# Side-chain swaps in a nanobody against an antibiotic biosynthesis monooxygenase

This site on an antibiotic biosynthesis monooxygenase from Enterobacterales mixes aromatic rings and aliphatic side chains with glutamates and exposed backbone, across helices and a strand. A binder has to cover the greasy parts without leaving the polar groups short of partners.

Target sequence: MTHPHGMLFVATNVAAEDEADFNQWYDHEHVAERVAIDGFLSGTRYQALDAERKYLGLYETRSLETFTSADYYAAFTRQTPWSVKNLERMITPVHRVCAITQQHGQGSGSHLAVLTL

Starting nanobody (VHH): QVQLQESGGGLVQAGGSLRLSCAKSGRIYRIPSTGWFRQAPGKEREFVAAIAWEVDVTNYADSVKGRFTILRDKGMNTAYLQMNSLEPEDTAVYYCAALGYDSDRNIRQVFWGQGTQVTVSS

In silico complex, binder last:
Amino acid sequence: MTHPHGMLFVATNVAAEDEADFNQWYDHEHVAERVAIDGFLSGTRYQALDAERKYLGLYETRSLETFTSADYYAAFTRQTPWSVKNLERMITPVHRVCAITQQHGQGSGSHLAVLTL
Amino acid sequence: QVQLQESGGGLVQAGGSLRLSCAKSGRIYRIPSTGWFRQAPGKEREFVAAIAWEVDVTNYADSVKGRFTILRDKGMNTAYLQMNSLEPEDTAVYYCAALGYDSDRNIRQVFWGQGTQVTVSS
């Protein structure tokens, strides 16, 4: 019955020689493309200080139904050549579709800690 | 390469039922979502239903809510579309779609089946 916000969690490594273009692509095209999908509310990138995968993208969505929507499917059907190149560069990426079941506090910071219980 | 195979289409009278199947083969790893789309003559392909496997969340087009149910077989990597109370307006080619990774490209993308015809006579 509840309609919690959703989250798309994408973590990956890339080869060192690819990092410059990967980060340009992610920062200047890809986040904006994902946030433009109907139902996406925000997108934020993080670079690991200490984690198995160096790069993390977090997107919040209006609900979990965003991930079963026509617009979501369309976004993966029509991808730019720059996106195709950089997606292929991902090494052992992890994708998770999550529900945000609890949220406490206000504001935001510059650092993120991720704990798996 | 990844292949999706639909089956279960056919001719049925209004009010009847059909169950479509979508079997996946090839080297797809991590398939977080399966969907069904349809295309009637002269129309664009439209969304019917989808399920996000990790969170078991479904979505249905308004035109099919309460009549269609997306089902899965966890052990067989097969998705189904149970279509009840079929109407002539449901006549279309039905396509299975999967959102996942091709082992050759490591790119998250949509894979499409070949389509199966469903014809609902009045």
């Amino acid at each position: 019955m509840t309609h919690p916000h959703g989250m798309l969690f994408v973590a990956t490594n890339v080869a060192a020689e690819d990092e410059a273009d990967f980060n340009q692509w992610y920062d200047h095209e890809h986040v904006a493309e994902r946030v433009a999908i109907d139902g996406f509310l925000s997108g934020t990138r993080y670079q690991a200080l200490d984690a198995e995968r160096k790069y993390l993208g977090l997107y919040e969505t209006r609900s979990l139904e965003t991930f079963t929507s026509a617009d979501y499917y369309a976004a993966f059907t029509r991808q730019t050549p720059w996106s195709v190149k950089n997606l292929e560069r991902m090494i052992t990426p992890v994708h998770r579709v999550c529900a945000i079941t609890q949220q406490h506090g206000q504001g935001s910071g510059s650092h993120l800690a991720v704990l798996t219980l | 390469q990844v292949q999706l195979q639909e089956s279960g289409g056919g001719l049925v009278q209004a009010g009847g039922s059909l169950r479509l199947s979508c079997a996946k083969s090839g080297r797809i790893y991590r398939i977080p979502s399966t969907g069904w789309f349809r295309q009637a003559p002269g129309k664009e392909r439209e969304f019917v239903a989808a399920i996000a496997w990790e969170v078991d969340v479904t979505n249905y087009a308004d035109s099919v809510k309460g009549r269609f149910t997306i089902l899965r077989d966890k052990g067989m990597n097969t998705a189904y579309l149970q279509m009840n109370s079929l109407e002539p307006e449901d006549t279309a080619v039905y396509y299975c779609a999967a959102l996942g990774y091709d082992s050759d490209r490591n790119i998250r993308q949509v894979f499409w089946g070949q389509g199966t015809q469903v014809t609902v006579s009045s």

Numbering is sequential along each chain and follows no antibody scheme. All structures and binding changes here are model predictions, not observations. Each mutant is built on the baseline, the best design so far, and compared with it. Swaps are always in the binder.

## 1. N59D

N59 in CDR2 rests against target T68 and hydrogen-bonds to its backbone. Per the model, binding after N59D falls far below the baseline. No reliable pose emerges. Aspartate lacks the amide hydrogen-bond donor and puts a negative charge near target E65, either of which could be responsible.

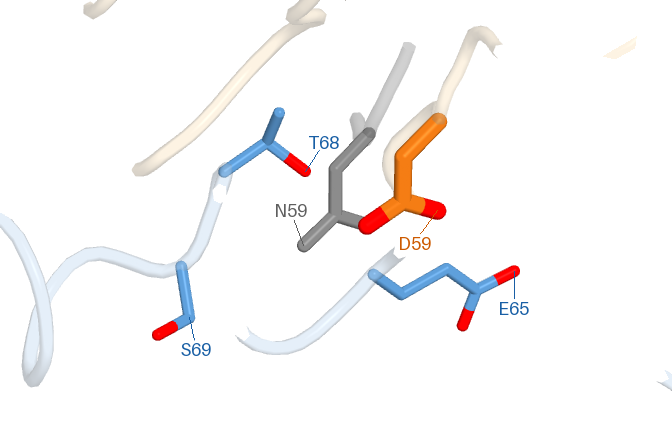
N59D near target E65, T68 and S69, with the old side chain in gray, the new one in orange and target residues in blue. Each close-up shows one of several predicted models, with close polar atoms joined by dashes; the text goes by what most predictions agree on, which may be fewer bonds.

## 2. Y101R + R105L

In CDR3, Y101 lies against target H95 and R105 forms a salt bridge with target E88. Once both swaps are made, the binder is predicted to grip more loosely than the baseline. R101 only grazes target P93 and H95, and L105 finds no lasting partner. Losing the ring, the charge pair or both may explain the drop.

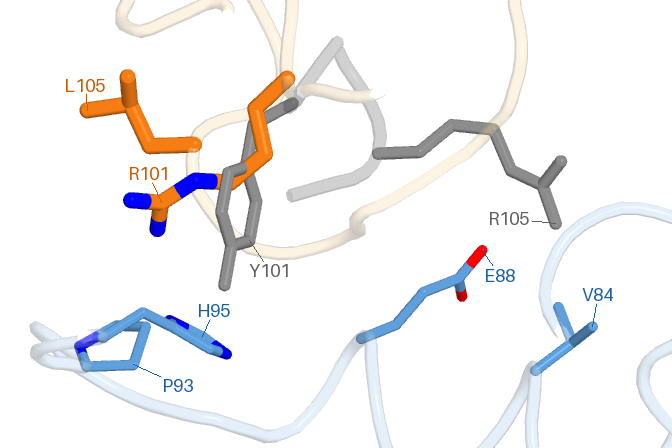
Y101R + R105L with target V84, E88, P93 and H95.

## 3. L99D

L99 in CDR3 nestles among target Y72, Y73 and F76. Given L99D, the binder is predicted to bind worse. The aspartate touches and hydrogen-bonds to Y72 but leaves the other rings, and binder N59 loses target T68. A polar bond seems a poor trade for hydrocarbon in this aromatic cluster.

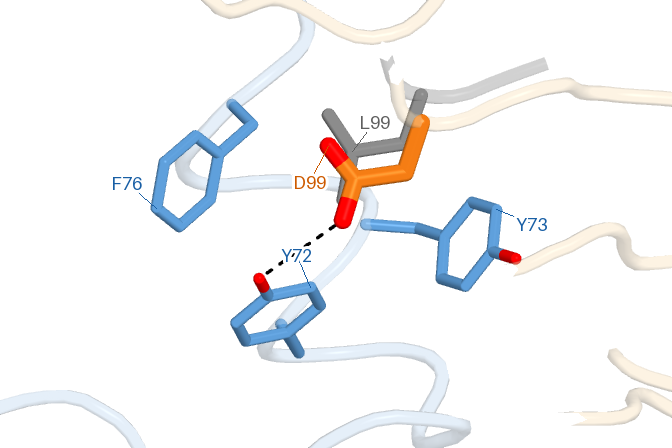
L99D with target Y72, Y73 and F76.

## 4. Y29F + R105K

Y29 in CDR1 has no stable target contact, while R105 pairs with target E88. Introducing these swaps lowers predicted binding. F29 stays unengaged, and K105 keeps the charge but loses the salt bridge. Arginine's longer reach and broader charged group may matter, though Y29F could act indirectly.

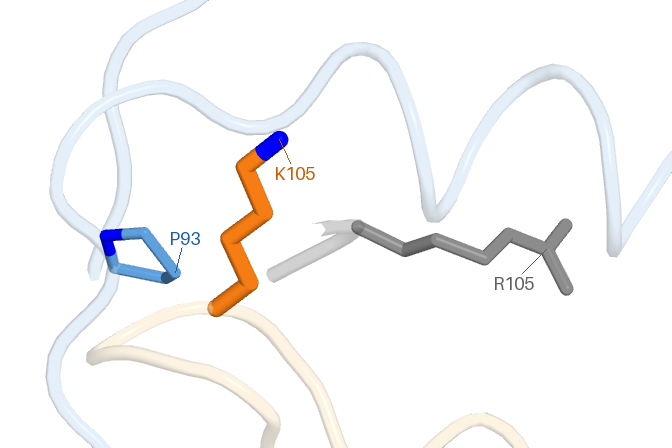
R105K near target P93, with the old binder superposed on the new pose.

## 5. V55L

V55 in CDR2 touches target L64 and V97. Per the model, binding after V55L stays about level with the baseline. Leucine keeps V97 but not L64, and binder N59 moves its backbone partner from target T68 to E65. This hydrophobic patch seems to tolerate a larger side chain. The baseline is unchanged.

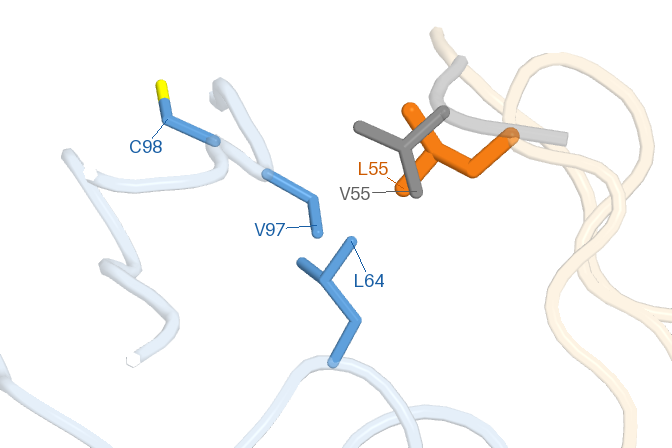
V55L with target L64, V97 and C98.

## 6. A97K + L99F

Binder A97 in CDR3 sits against target Y73, and L99 contacts target Y72, Y73 and F76. With both swaps, the predicted grip is far looser than the baseline's. The model cannot place the binder with confidence. A buried lysine or an extra ring could crowd the aromatic cluster, but the pair does not show which.

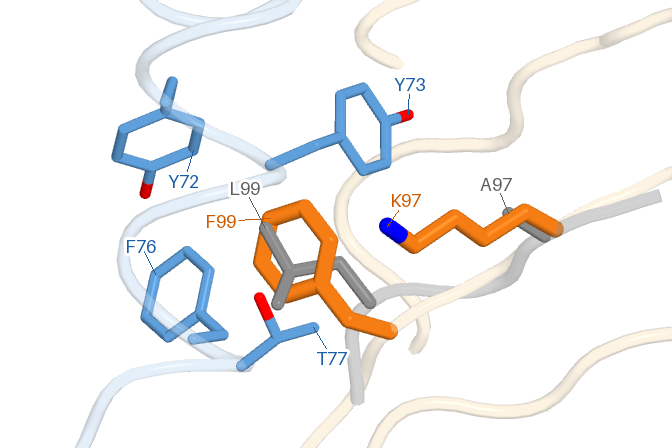
A97K + L99F with target Y72, Y73, F76 and T77.

## 7. R30S + L99D

R30 in CDR1 brushes target P93 and H95, and L99 sits among the target's rings. Given this pair, the binder is expected to bind far worse. S30 only skims H95, and D99 again keeps just target Y72. The drop exceeds that of L99D alone, suggesting that R30 contributes more than its light contacts imply.

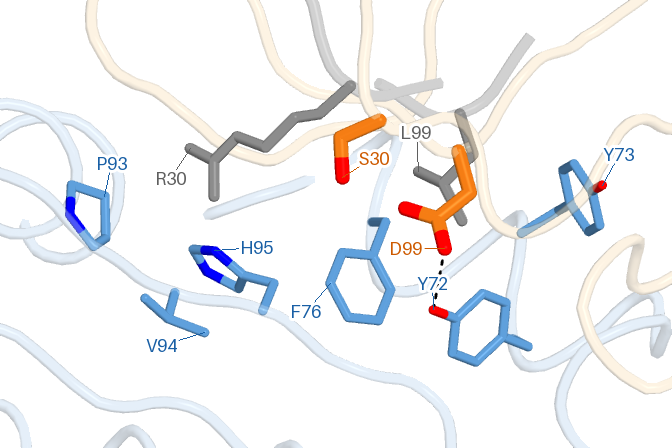
R30S + L99D with target Y72, Y73, F76, P93, V94 and H95.

## 8. S33Y

S33 in CDR1 hydrogen-bonds to target Y73. Introducing S33Y lowers predicted binding. The new ring reaches target F67, Y72, H95 and V97, but the bond to Y73 disappears. Wider contact apparently does not repay the loss of a small, well-placed hydroxyl.

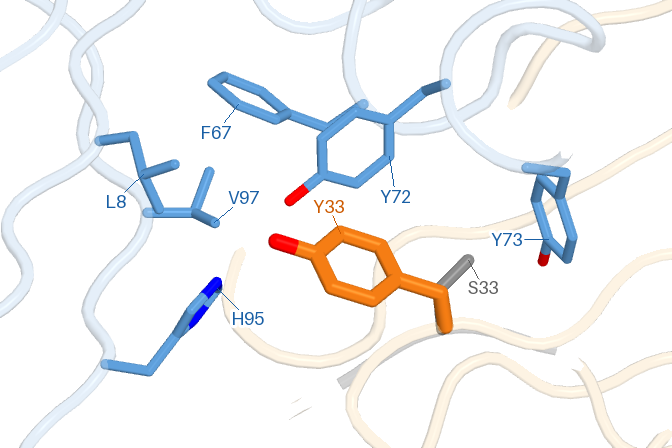
S33Y with target L8, F67, Y72, Y73, H95 and V97.

## 9. Y101N + R108V

Y101 leans on target H95. R108 in CDR3 hydrogen-bonds to target Y72, touches F76 and H95, and bonds through its backbone to Q79. Per the model, binding after these swaps hardly moves. N101 has no stable contact, while V108 retains F76 and the Q79 bond. Neither the ring nor the charge looks essential here, although the swaps could offset each other. Neither is kept.

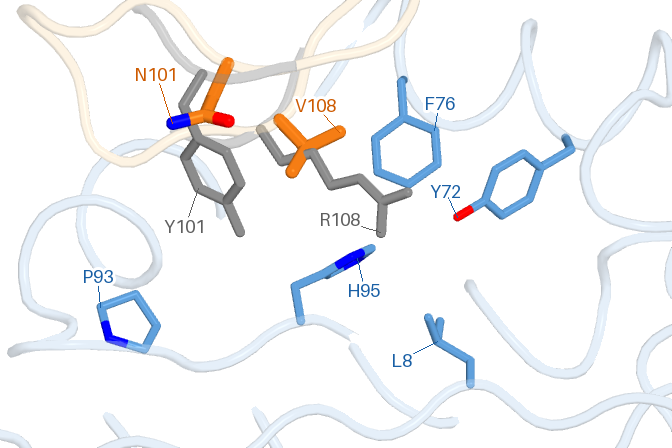
Y101N + R108V with target L8, Y72, F76, P93 and H95.

## 10. A50Y

A50 in CDR2 fits against target T68 and Y73. Once A50Y is made, the binder is expected to grip far more loosely than the baseline. The complex has no dependable pose. The target helix probably lies too close to leave room for a ring.

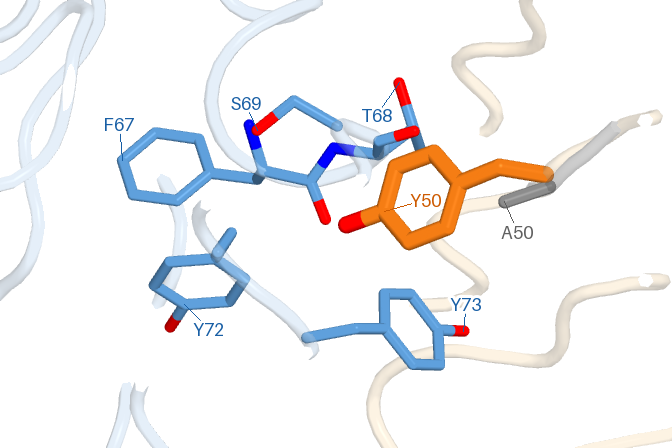
A50Y superposed on the earlier design's pose, with target F67, T68, S69, Y72 and Y73.

## 11. T34W + A97W

The backbone of T34 in CDR1 hydrogen-bonds to target Y73, which binder A97 also touches. Given both tryptophans, the binder is predicted to bind far worse. No convincing complex forms in the model. Either indole could disrupt the close fit around Y73 or the nanobody's own core.

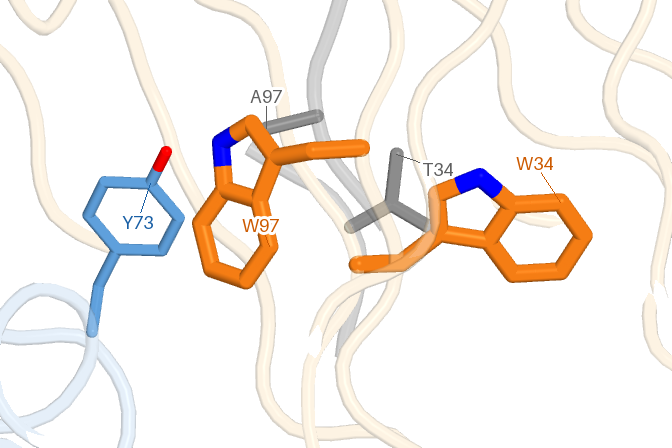
T34W + A97W with target Y73.

## 12. A50H + L99V

A50 meets target T68 and Y73, and L99 spans target Y72, Y73 and F76. Introducing these swaps sharply lowers predicted binding. The pose is too uncertain to read. Crowding at position 50 would agree with A50Y, though the shorter valine may also underfill the aromatic cluster.

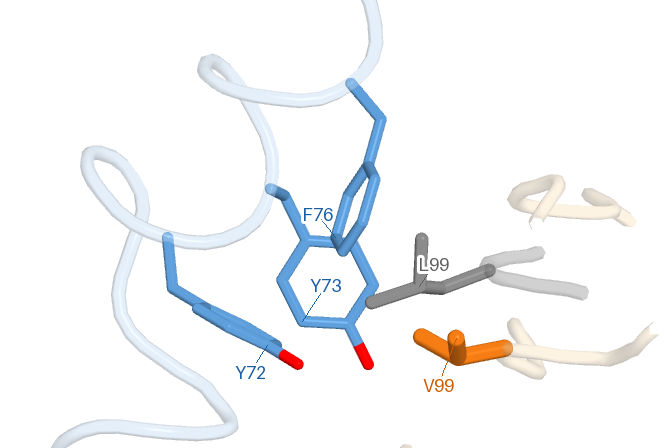
L99V with target Y72, Y73 and F76.

## 13. V57L + L99I

V57 in CDR2 touches target L64 and E65, while L99 contacts the target's aromatic cluster. Per the model, binding after this pair drops far below the baseline. Both new residues keep their partners, but binder V55 loses target V97 and binder N59 loses target T68. Altered side-chain shape may displace CDR2, although the contacts do not fully explain so large a fall.

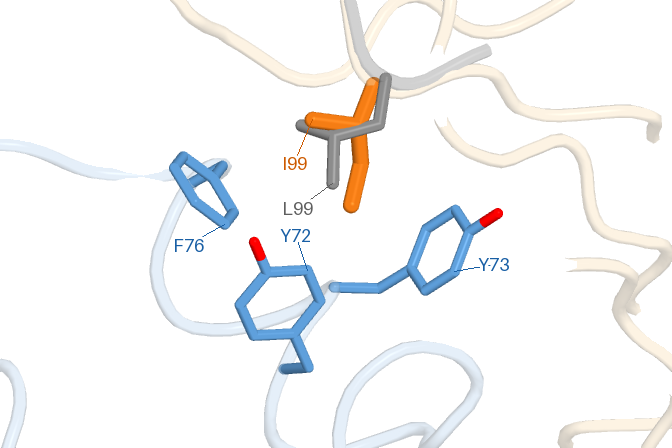
L99I with target Y72, Y73 and F76.

## 14. V55F

V55 lies against target L64 and V97. Once V55F is made, the binder is predicted to grip more tightly than the baseline. The ring rests on V97, binder S33 adds a backbone bond to target Y73, and binder V110 reaches target T77, while binder G35 and A97 lose Y73. Broader hydrophobic cover of the strand may help, but V55L makes similar contacts without a gain, so the cause is uncertain. This mutant becomes the baseline.

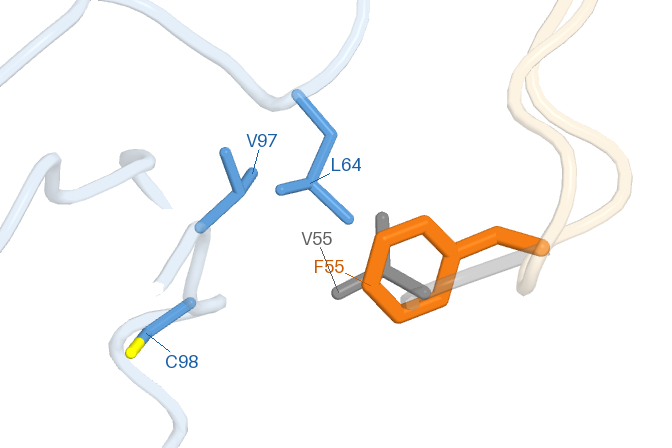
V55F with target L64, V97 and C98.

## 15. Y101W + R108L

Y101 touches target H95. R108 now hydrogen-bonds to target Y72 and H95, lies against F76 and H95, and keeps its backbone bond to Q79. Given both swaps, the binder is predicted to bind better. W101 stays on H95, L108 keeps only F76, and binder G35 regains its backbone bond to target Y73. A broader ring may cover H95 better, or leucine may be easier to bury than arginine. Both swaps enter the baseline.

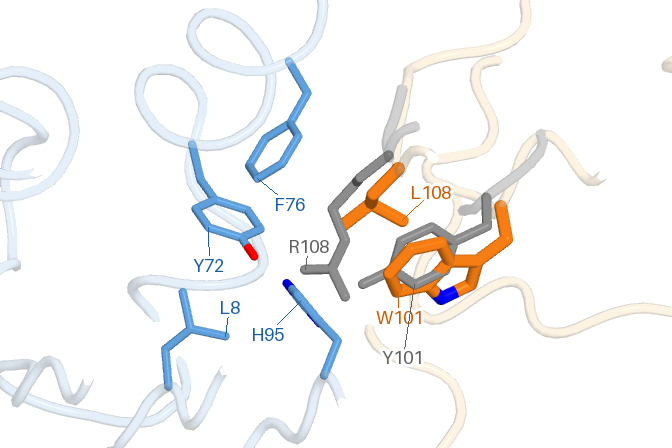
Y101W + R108L with target L8, Y72, F76 and H95.

## 16. S33A + F55H

S33 bonds to target Y73 through both side chain and backbone, and F55 now covers target L64 and V97. Introducing these swaps greatly lowers predicted binding. A33 touches Y73 and keeps the backbone bond but has no hydroxyl. H55 touches L64 and trades hydrophobic contact with V97 for a bond to its backbone. The missing hydroxyl would fit the S33Y result, but a polar ring on a greasy patch could also be costly.

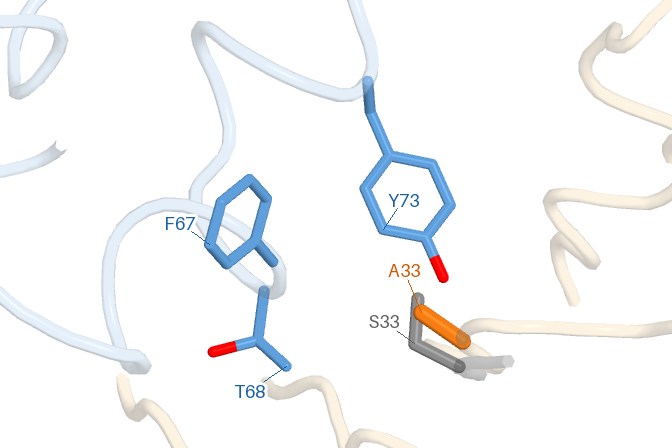
S33A with target F67, T68 and Y73.

## 17. N59T

In this baseline, N59 hydrogen-bonds to the backbone of target E65 and touches T68 and S69. Per the model, binding after N59T is about unchanged. Threonine touches and hydrogen-bonds to T68. Set beside N59D, this suggests that a neutral hydrogen-bond donor suits the position. The baseline keeps N59.

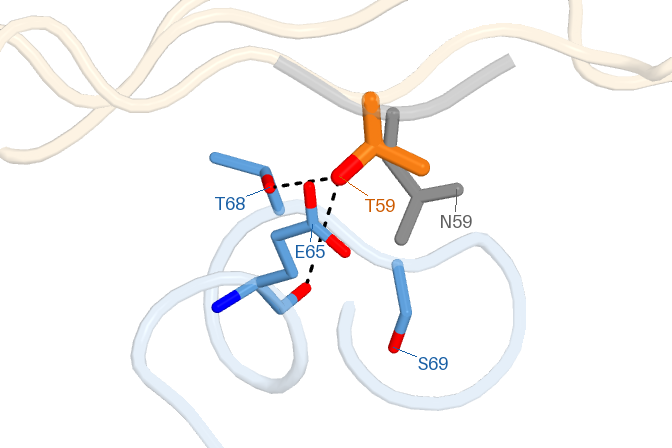
N59T with target E65, T68 and S69.

## 18. F55I + V110A

F55 covers target L64 and V97, and V110 in CDR3 touches target Y73 and F76. Once both swaps are made, the predicted grip is tighter than the baseline's. I55 keeps its partners and adds target C98. A110 leaves Y73, touches F76 and T77, and forms a backbone-to-backbone bond with F76. Binder R30 also bonds to the backbone of target H95. Isoleucine may fit the strand better, or alanine may let CDR3 settle closer. Both swaps are kept.

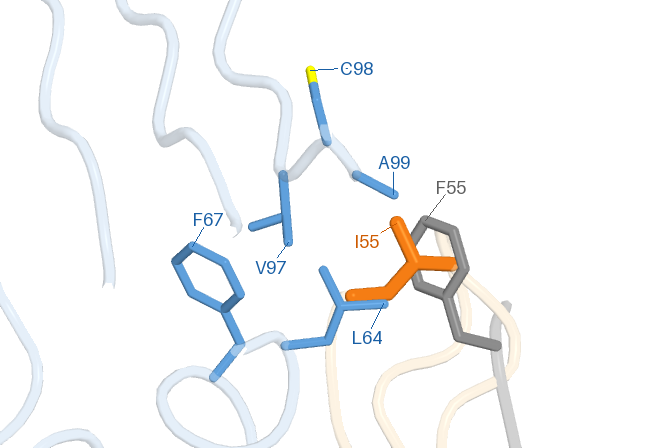
F55I with target L64, F67, V97, C98 and A99.

## The resulting design

Mutant 18 is the best overall, carrying V55I + Y101W + R108L + V110A relative to the start. Its modelled interface is confident, and it is predicted to bind far better than the starting nanobody.

Final sequence: QVQLQESGGGLVQAGGSLRLSCAKSGRIYRIPSTGWFRQAPGKEREFVAAIAWEIDVTNYADSVKGRFTILRDKGMNTAYLQMNSLEPEDTAVYYCAALGWDSDRNILQAFWGQGTQVTVSS

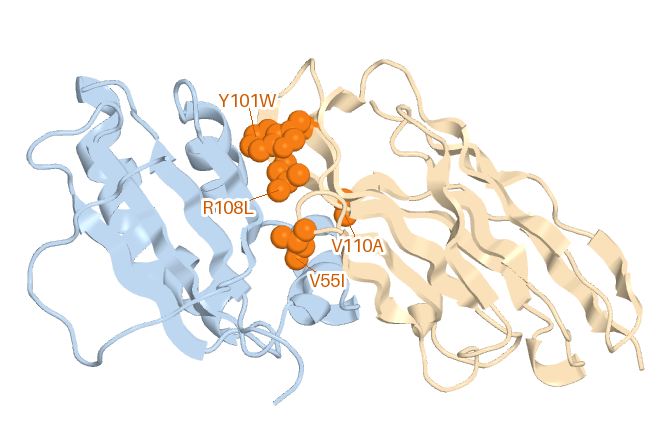
The final complex, with the target in pale blue, the binder in pale orange and side chains that differ from the start as orange spheres.

## What this target wants

The predictions favor a close fit around target Y73, with hydrogen bonds from binder S33 and the backbone of positions 33 to 35. They favor keeping alanine at binder positions 50 and 97, and leucine at 99 among target Y72, Y73 and F76.

Around that center, the model prefers a hydrophobic residue at binder 55, such as isoleucine or phenylalanine, against target V97, and a neutral donor at 59 near target T68. Arginine appears worth keeping at binder 105 for target E88 and at 30 near target H95. Tryptophan at binder 101 over H95, with leucine at 108 and alanine at 110 beside target F76, is also favored, though each was tested only in a pair.

The predictions argue against aspartate at binder 59 or 99, tyrosine at 33 or 50 and, on the evidence of paired swaps, bulk at 34 or 97. Neither extra contacts nor a conservative-looking swap guarantees that predicted binding holds up.